Tuning a nanobody against a Fibrobacteraceae protein

The starting design is a nanobody of 116 residues. Its target is the major paralogous domain-containing protein from Fibrobacteraceae, and the sequence used here may be one domain of it.

Target: MMQKFQTKEEIKNEKPHTTIHRSRRRFRLRRKWLKRHVHRPRDGQTYKTVQIGNQTWMAENLNYETANSYCYEDKPANCHKYGRLYTWAAAMQACPDGWHLPSDAEWETLITAVGGEDVAGLKLKSTSGWYNDGNGTDEYGFSVLPAGYRNGDGDYLNAGKDATFWSSTEYRSYIAYSWNFCSDDETVSSGFLFVASGTPVCEV

Starting design: EVQLVESGGGLVQPGRSLTLSCAASGFTLSGFDVGWYRQAPGKQRELVAAIIRGATFYADSVKGRFTISRDNAKNSIYLQMNSLRPEDTALYYCAAFSGRRKKDYWGQGTQVTVSS

Predicted complex (target, then binder):
């Protein structure tokens, strides 16, 4: 599941302070991750974040209930598993202060930072949950989950097989840019969806 | 050579029908999302109808009157235009949308004129 939001929000950093002191070998060998989370009072949830290049990304799909957001197949269990699917207008307004729906350029910056479109799917997909073992390495902790999407006619499609994420960049009237990950592909591809479609929201 | 070629435009009276066709050559259309756009003189090009990931869209001004379809065996897309109005007068373009953002394919356009 992709998180689309880039900003300086209230971020609670959990440093692996076991890097402290004296044992240079431990410090060098165990340069521990900054395990970063942001807690959101509005939905009571804590979201994992990761730093990739110069950007801070939410590494979990948004699950804030708003108008024009949906659980896959209208089943609450799928919201727990995948987060919610948002229409584009809902997605544009769903991020709290300090975070936002990523622009197309911000997505491109992420994709470039991990090695480009040809490898970004492999590197950003979660290590489990993808159809036919189409899992990624998840080597950046971004953890794209195969949440699928809701198309412009209201049909739910491809959970387990695809992750499609909104960009804040409108392509044309009624169509916005998206970025797609597939179970059978190590690439990421740009695309479009009708704005009435529902997709997961990845904040930056 | 990659081309989209529209046909079927013309001059018609209000209330009549036209079918626009768009044939792709040099590539297989089934791998693309597709749409019809129109541009009236002095106006911006606007989306009329599209098929994106199997879902259809129609501009409010044409809902119930226009139908987009595709025939992958003929490598073509169509726009059935019923109950035509003078406001439908425009140059109509077909488009094929790549999954890569730098390359959409556009036809040259076919003129539709609706007047007495």
């Amino acid at each position: 599941m992709m998180q689309k939001f880039q900003t300086k929000e209230e971020i609670k950093n959990e440093k692996p302070h076991t890097t402290i002191h004296r044992s240079r070998r431990r410090f060098r060998l165990r340069r521990k991750w900054l395990k970063r989370h942001v807690h959101r009072p509005r939905d009571g949830q804590t979201y994992k974040t990761v730093q990739i290049g110069n950007q801070t990304w939410m590494a979990e799909n948004l699950n804030y209930e708003t108008a024009n957001s949906y659980c896959y197949e209208d089943k609450p269990a799928n919201c727990h598993k995948y987060g919610r699917l948002y229409t584009w207008a809902a997605a544009m307004q769903a991020c709290p202060d300090g975070w936002h729906l990523p622009s197309d350029a911000e997505w491109e910056t992420l994709i470039t930072a991990v090695g480009g479109e040809d490898v970004a799917g492999l590197k950003l997909k979660s290590t489990s949950g993808w159809y036919n073992d189409g899992n990624g390495t998840d080597e950046y902790g971004f953890s794209v989950l195969p949440a699928g999407y809701r198309n412009g006619d209201g049909d739910y499609l491809n959970a387990g097989k695809d992750a499609t994420f909104w960009s804040s960049t409108e392509y044309r009237s009624y169509i916005a840019y998206s970025w797609n990950f597939c179970s059978d592909d190590e690439t990421v591809s740009s695309g479009f969806l009708f704005v009435a479609s529902g997709t997961p929201v990845c904040e930056v | 050579e990659v081309q989209l070629v529209e046909s079927g435009g013309g001059l018609v009276q209000p209330g009549r029908s036209l079918t626009l066709s768009c044939a792709a050559s040099g590539f297989t259309l089934s791998g693309f999302d597709v749409g019809w756009y129109r541009q009236a003189p002095g106006k911006q090009r606007e989306l009329v109808a599209a098929i994106i990931r199997g879902a259809t869209f129609y501009a409010d001004s044409v809902k119930g009157r226009f139908t987009i379809s595709r025939d992958n065996a003929k490598n073509s897309i169509y726009l059935q235009m019923n109950s035509l109005r003078p406001e439908d007068t425009a140059l109509y373009y077909c488009a094929a949308f790549s999954g890569r953002r730098k390359k959409d394919y556009w036809g040259q356009g076919t003129q539709v004129t609706v007047s007495s």

Nothing here is measured in a lab: the structures and the effects of all replacements are computed. Residues are numbered sequentially along each chain, not by an antibody scheme.

The nanobody sits on the target through two of its binding loops, CDR2 and CDR3. In CDR2, Ala50, Ile52, Ala55 and Phe57 gather around target Phe194, while Arg53 lies against target Tyr149 and Leu193 and hydrogen bonds to target Thr164. In CDR3, Phe97 rests on target Tyr171 and Phe192, and Asp104 hydrogen bonds to that same tyrosine. This design is the first running best, and each mutant is made from the running best and compared with it.

1. Q: Ala55 in CDR2 lies against target Asn151 and Phe194. What does Ala55 to Asp do?

A: Predicted binding is about the same, so Ala55 stays. The aspartate hydrogen bonds to target Tyr149 and Asn151 but leaves target Phe194. The polar gain may simply cancel the nonpolar loss.

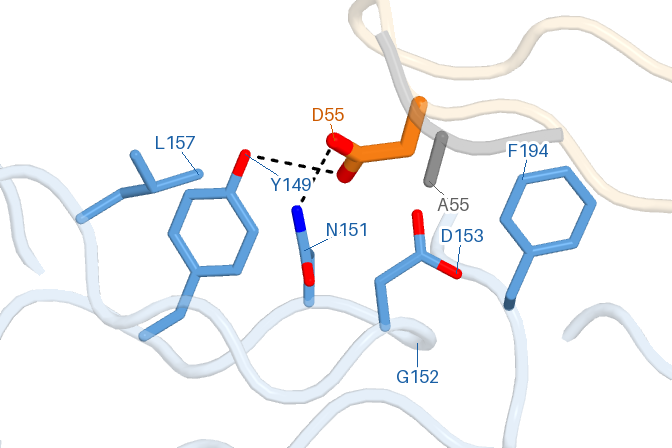
Ala55 to Asp, with the old side chain in gray, the new one in orange and target residues, including Tyr149, Asn151 and Phe194, in blue. These views use one predicted model apiece and draw its polar contacts as dashes; only those that persist from model to model count as bonds in the text.

2. Q: In CDR3, Gly99 has no consistent contact with the target, and Asp104 hydrogen bonds to target Tyr171. What happens with Gly99 to Ser and Asp104 to Gly together?

A: The modelled interface deteriorates, and neither replacement is kept. The mutant cannot be placed reliably on the target. Glycine has no side chain to accept the hydrogen bond, which may matter, but either replacement could be responsible.

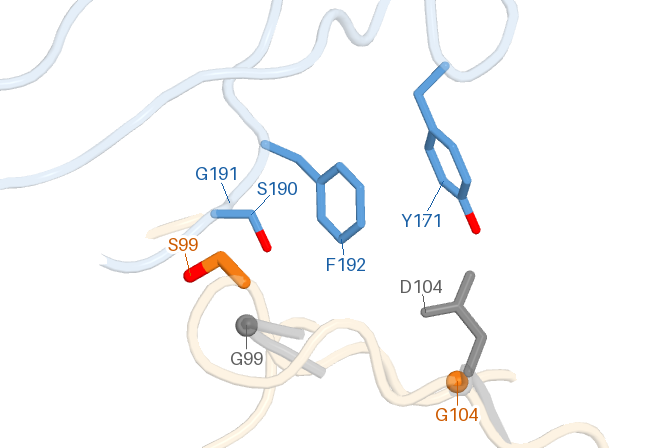
Gly99 to Ser and Asp104 to Gly, laid onto the earlier design's pose beside target Tyr171, Ser190, Gly191 and Phe192.

3. Q: What about Asp104 to Leu alone, which gives target Tyr171 a nonpolar neighbour in place of its hydrogen bond partner?

A: This mutant is expected to be a weaker binder, and the starting design remains the running best. Its position on the target is again uncertain. Leucine is branched like aspartate but its side chain cannot hydrogen bond, which suggests that the polar group helps anchor CDR3.

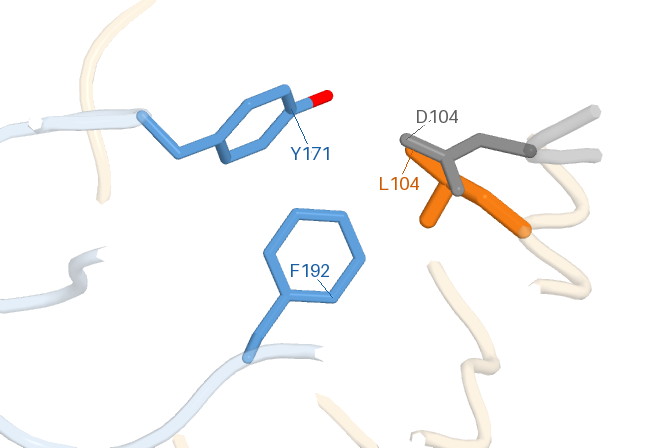
Asp104 to Leu, with target Tyr171 and Phe192.

4. Q: Phe57 in CDR2 leans on target Tyr174 and Phe194. How does Phe57 to Gly fare?

A: The modelled interaction gets stronger, and this mutant becomes the running best. Gly57 only grazes target Phe194, but framework Leu47 now meets target Tyr174, and binder Phe97 reaches target Ile175. Removing the ring may let the surrounding surfaces settle together.

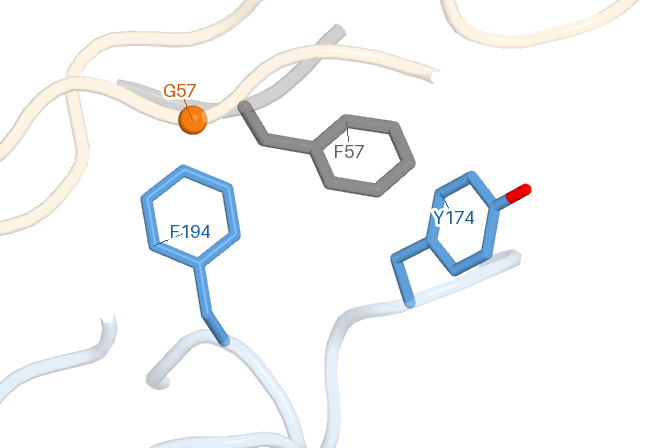
Phe57 to Gly, beside target Tyr174 and Phe194.

5. Q: In CDR2, Ala50 touches target Phe194, and Ile52 now lies across target Phe192, Leu193 and Phe194. What comes of pairing Ala50 to Met with Ile52 to Val?

A: The predicted effect is negative, and both are dropped. Val52 keeps the same partners and Met50 adds target Ile175. However, binder Phe97 loses that isoleucine, and the backbone of binder Gly99 loses a hydrogen bond that the running best makes to target Tyr171. Methionine may crowd CDR3, though the shorter valine could also contribute.

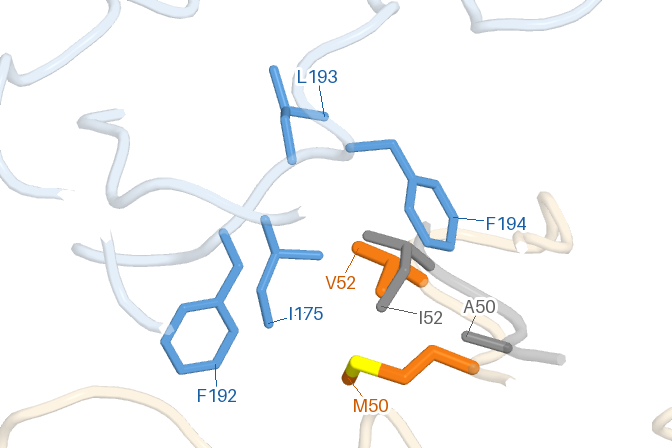
Ala50 to Met and Ile52 to Val, with target Ile175, Phe192, Leu193 and Phe194.

6. Q: In the running best, Ala55 only brushes target Phe194. What is the effect of Ala55 to Phe?

A: Predicted binding is weaker, so alanine stays. The ring reaches target Asn151 and Leu157, while binder Ile52 gains target Ile175 and binder Arg101 gains target Glu117. In exchange, binder Asp33, Ile52 and Phe97 lose target Phe192, Leu193 and Ile175, respectively. In this design, the new contacts may not repay the disturbance at the centre of the site.

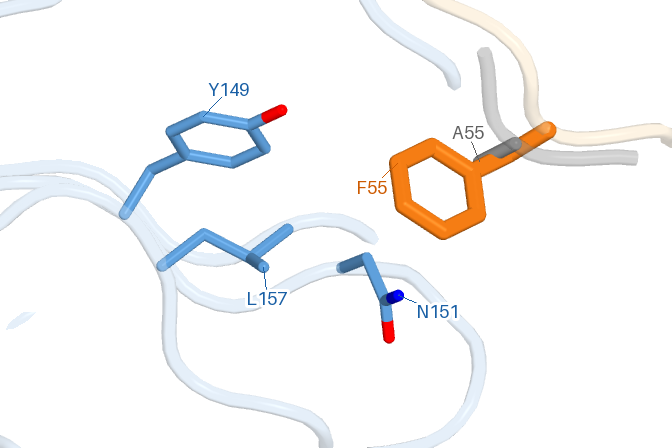
Ala55 to Phe, near target Tyr149, Asn151 and Leu157.

7. Q: Asp33 in CDR1 is a charged residue resting on the ring of target Phe192. What does Asp33 to Leu bring?

A: The modelled interface deteriorates sharply, and Asp33 is retained. Leucine still contacts target Phe192, but the nanobody shifts, and its Leu47, Ile52 and Phe97 come away from target Tyr174, Phe192 and Ile175, respectively. Leucine looks like the natural partner for an aromatic ring, yet aspartate may help hold the loops in their binding arrangement.

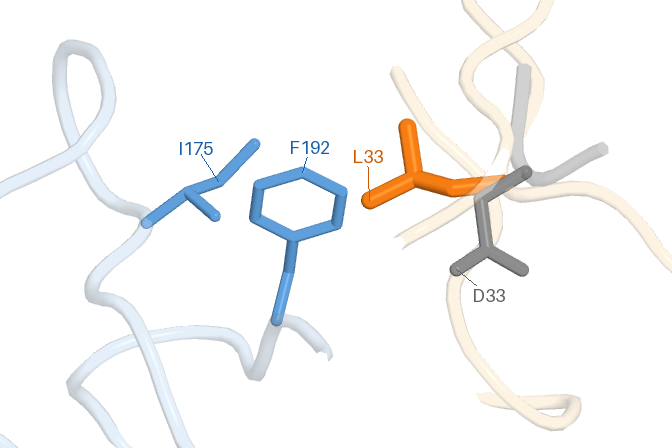
Asp33 to Leu, with target Ile175 and Phe192.

8. Q: Asp104 in CDR3 now has a salt bridge to target Arg172 as well as its hydrogen bond to target Tyr171. How does Asp104 to Glu compare?

A: The modelled interface improves, and Glu104 joins Gly57 in the running best. Both polar links survive. Binder Arg100 stops leaning on binder position 104, meets target Ser189 and forms a backbone-to-backbone hydrogen bond with target Ser190, while binder Ile52 gains target Ile175. Binder Asp33 eases off target Phe192, and binder Gly99 loses its bond to target Tyr171. Glutamate's extra carbon probably lets the loop rearrange while staying anchored.

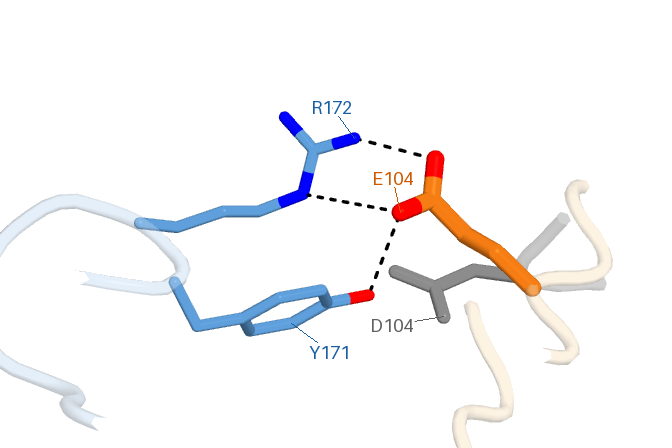
Asp104 to Glu, beside target Tyr171 and Arg172.

9. Q: Binder Asp33 is now only in glancing contact with target Phe192. What happens with Asp33 to Ile?

A: This mutant is expected to be a much weaker binder and is set aside. Isoleucine also just skims the ring, while binder Leu47, Arg53 and Phe97 lose target Tyr174, Leu193 and Ile175, respectively. Both nonpolar replacements here disrupt contacts elsewhere, which points to an indirect, structural role for the aspartate.

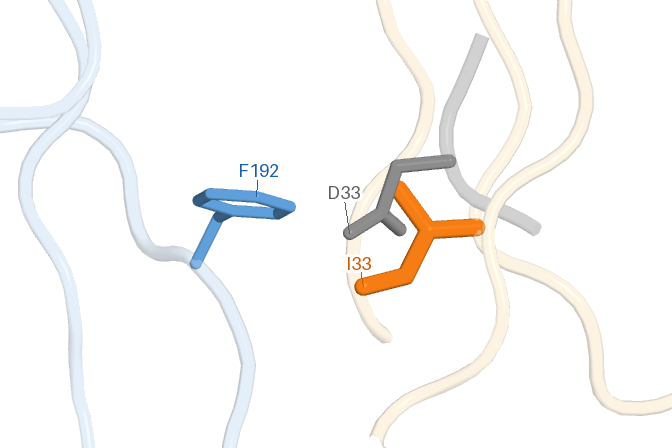
Asp33 to Ile, next to target Phe192.

10. Q: Gly57 in CDR2 hardly reaches target Phe194. What does adding a methyl group, Gly57 to Ala, do?

A: The modelled interaction gets weaker, so the running best is unchanged. Alanine makes fuller contact with target Phe194 and no other contact changes, so the contacts do not explain the result.

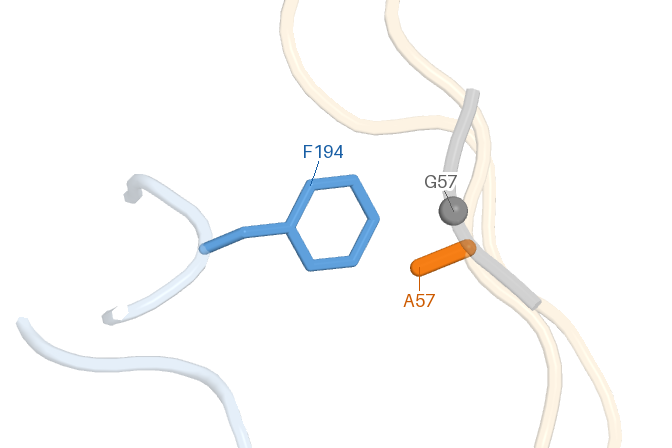
Gly57 to Ala, next to target Phe194.

11. Q: Binder Ile52 nestles among target Ile175, Phe192, Leu193 and Phe194, while binder Gly99 skims target Tyr177, Ser190, Gly191 and Phe192. What follows from Ile52 to Phe with Gly99 to Ser?

A: The predicted effect is strongly negative, and neither is carried forward. No dependable binding arrangement emerges, so new contacts cannot be read. The ring may be too bulky, or the serine hydroxyl poorly accommodated. Both mutants containing Ser99 carry a second replacement, so its own effect is unknown.

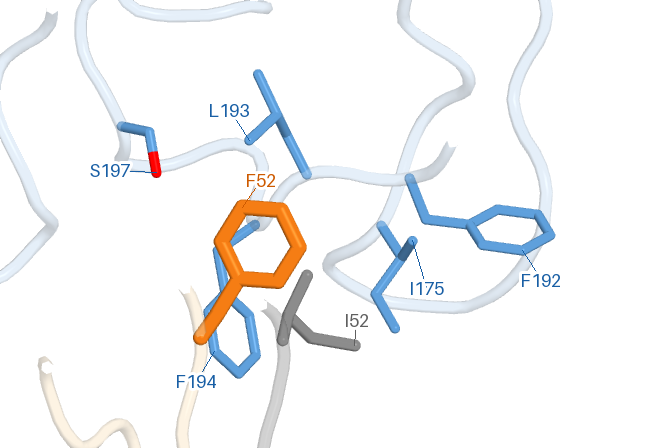
Ile52 to Phe, among target Ile175, Phe192, Leu193, Phe194 and Ser197.

12. Q: Binder Ala55 still lightly touches target Phe194. How does Ala55 to Phe behave now that the binder carries Glu104?

A: Predicted binding is essentially unchanged, and Ala55 remains. The ring lies against target Tyr149 and Leu157, this time without costing contacts elsewhere. That may be why the earlier penalty disappears, and it shows how a replacement's effect can depend on the rest of the design.

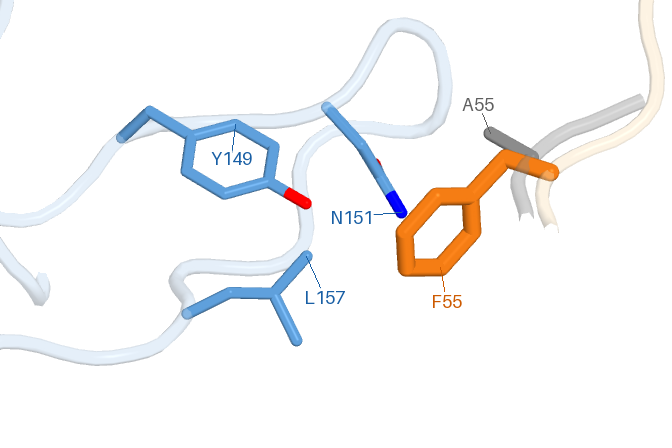
Ala55 to Phe, with target Tyr149, Asn151 and Leu157.

13. Q: Ala50 in CDR2 sets its methyl group against target Phe194. What about Ala50 to Phe?

A: The modelled interaction gets much weaker, so Ala50 is kept. The ring contacts target Ile175, Phe192 and Phe194, and binder Asp60 gains packing and hydrogen bonds with target Tyr174. But binder Arg53 and Phe97 lose target Leu193 and Ile175, respectively, and binder Arg100 loses its backbone bond to target Ser190. As with methionine, a large residue here seems to take target Ile175 at the expense of CDR3.

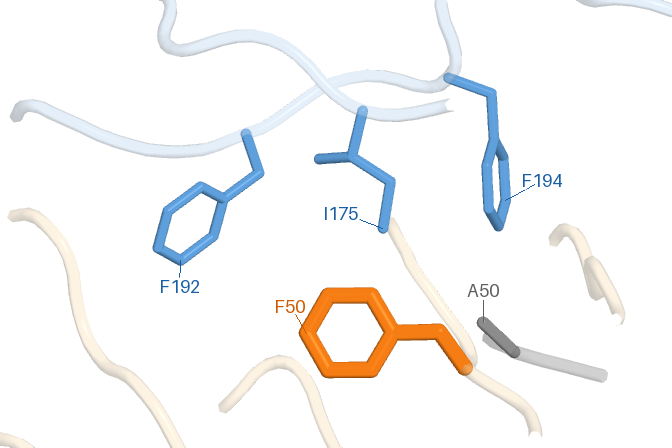
Ala50 to Phe, among target Ile175, Phe192 and Phe194.

14. Q: Binder Gly57 grazes target Phe194, and binder Gly99 sits loosely over target Tyr177, Ser190, Gly191 and Phe192. What do Gly57 to Phe and Gly99 to Ala do together?

A: Predicted binding is stronger, and both enter the running best. The restored Phe57 again meets target Tyr174 and Phe194, and Ala99 fits against the residues that glycine only skimmed, although binder Ile52 loses target Leu193. The methyl group plausibly fills a small gap and steadies CDR3. Neither replacement is tested alone in this design, so the gain belongs to the pair.

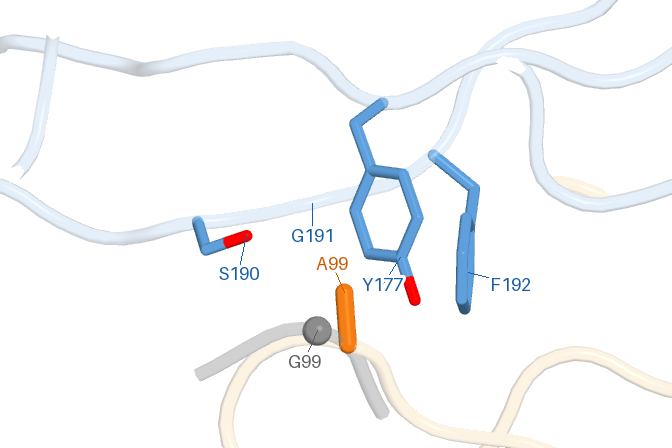
Gly99 to Ala, with target Tyr177, Ser190, Gly191 and Phe192.

15. Q: Ala99 in CDR3 contacts target Tyr177, Ser190, Gly191 and Phe192. What is the effect of Ala99 to Tyr?

A: The modelled interface deteriorates greatly, and Ala99 stays. The nanobody moves, with Tyr99 lying against target Asn180 and making a backbone hydrogen bond to target Ser189. CDR2 picks up contacts with target Asn151 and Gly152, but binder Leu47, Ala50 and Phe97 lose target Tyr174, Phe194 and Tyr171, respectively. Tyrosine is probably too large for the space that alanine fills.

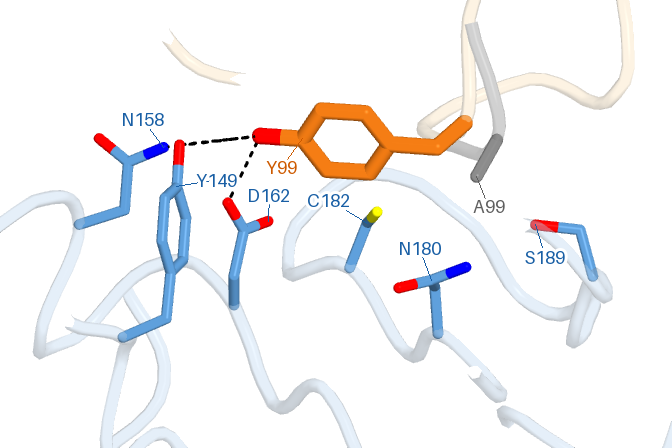
Ala99 to Tyr, with the old binder laid onto the new pose and target residues including Asn180 and Ser189.

The best design overall is mutant 14, which has a confidently modelled interface and is expected to be a much stronger binder than the start. With Phe57 restored, it differs from the start only by Gly99 to Ala and Asp104 to Glu.

Final design: EVQLVESGGGLVQPGRSLTLSCAASGFTLSGFDVGWYRQAPGKQRELVAAIIRGATFYADSVKGRFTISRDNAKNSIYLQMNSLRPEDTALYYCAAFSARRKKEYWGQGTQVTVSS

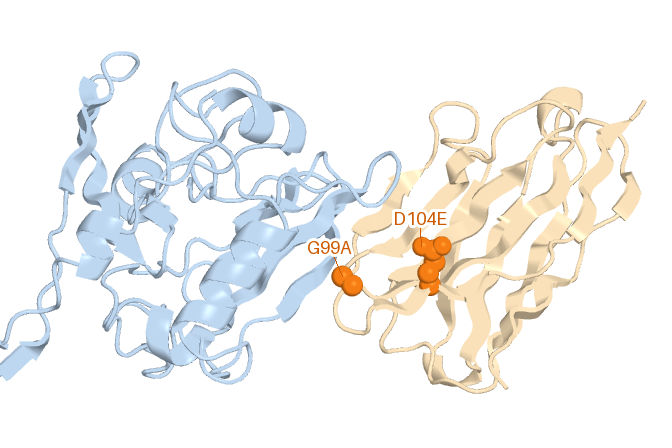
The final complex, with the target in pale blue, the binder in pale orange and the side chains that differ from the start as orange spheres.

The predictions favor a binder that covers the nonpolar patch formed by target Ile175, Phe192 and Phe194 without crowding it. Binder Ile52 and Phe97 supply the bulk, next to a small Ala50, while binder Leu47 and Phe57 meet target Tyr174. Position 57 needs judging in context: glycine is preferred in single replacements, yet the best design has phenylalanine together with Ala99, whose small side chain fits against target Tyr177 and Ser190 through Phe192.

Around that patch, the predictions favor an acidic residue at binder position 104, glutamate over aspartate, to engage target Tyr171 and Arg172. In the final model, binder Arg53 and Lys102 also form salt bridges with target Asp162 and Glu108, respectively, and framework Trp106 rests on target Arg172, though no mutant tests these positions.

The predictions argue against branched nonpolar residues in place of binder Asp33, removing the acid at 104, and large rings at 50 or 99, and they show no gain from aspartate or phenylalanine at 55. Across these models, a new contact is of little use when it displaces the packing at the centre of the site.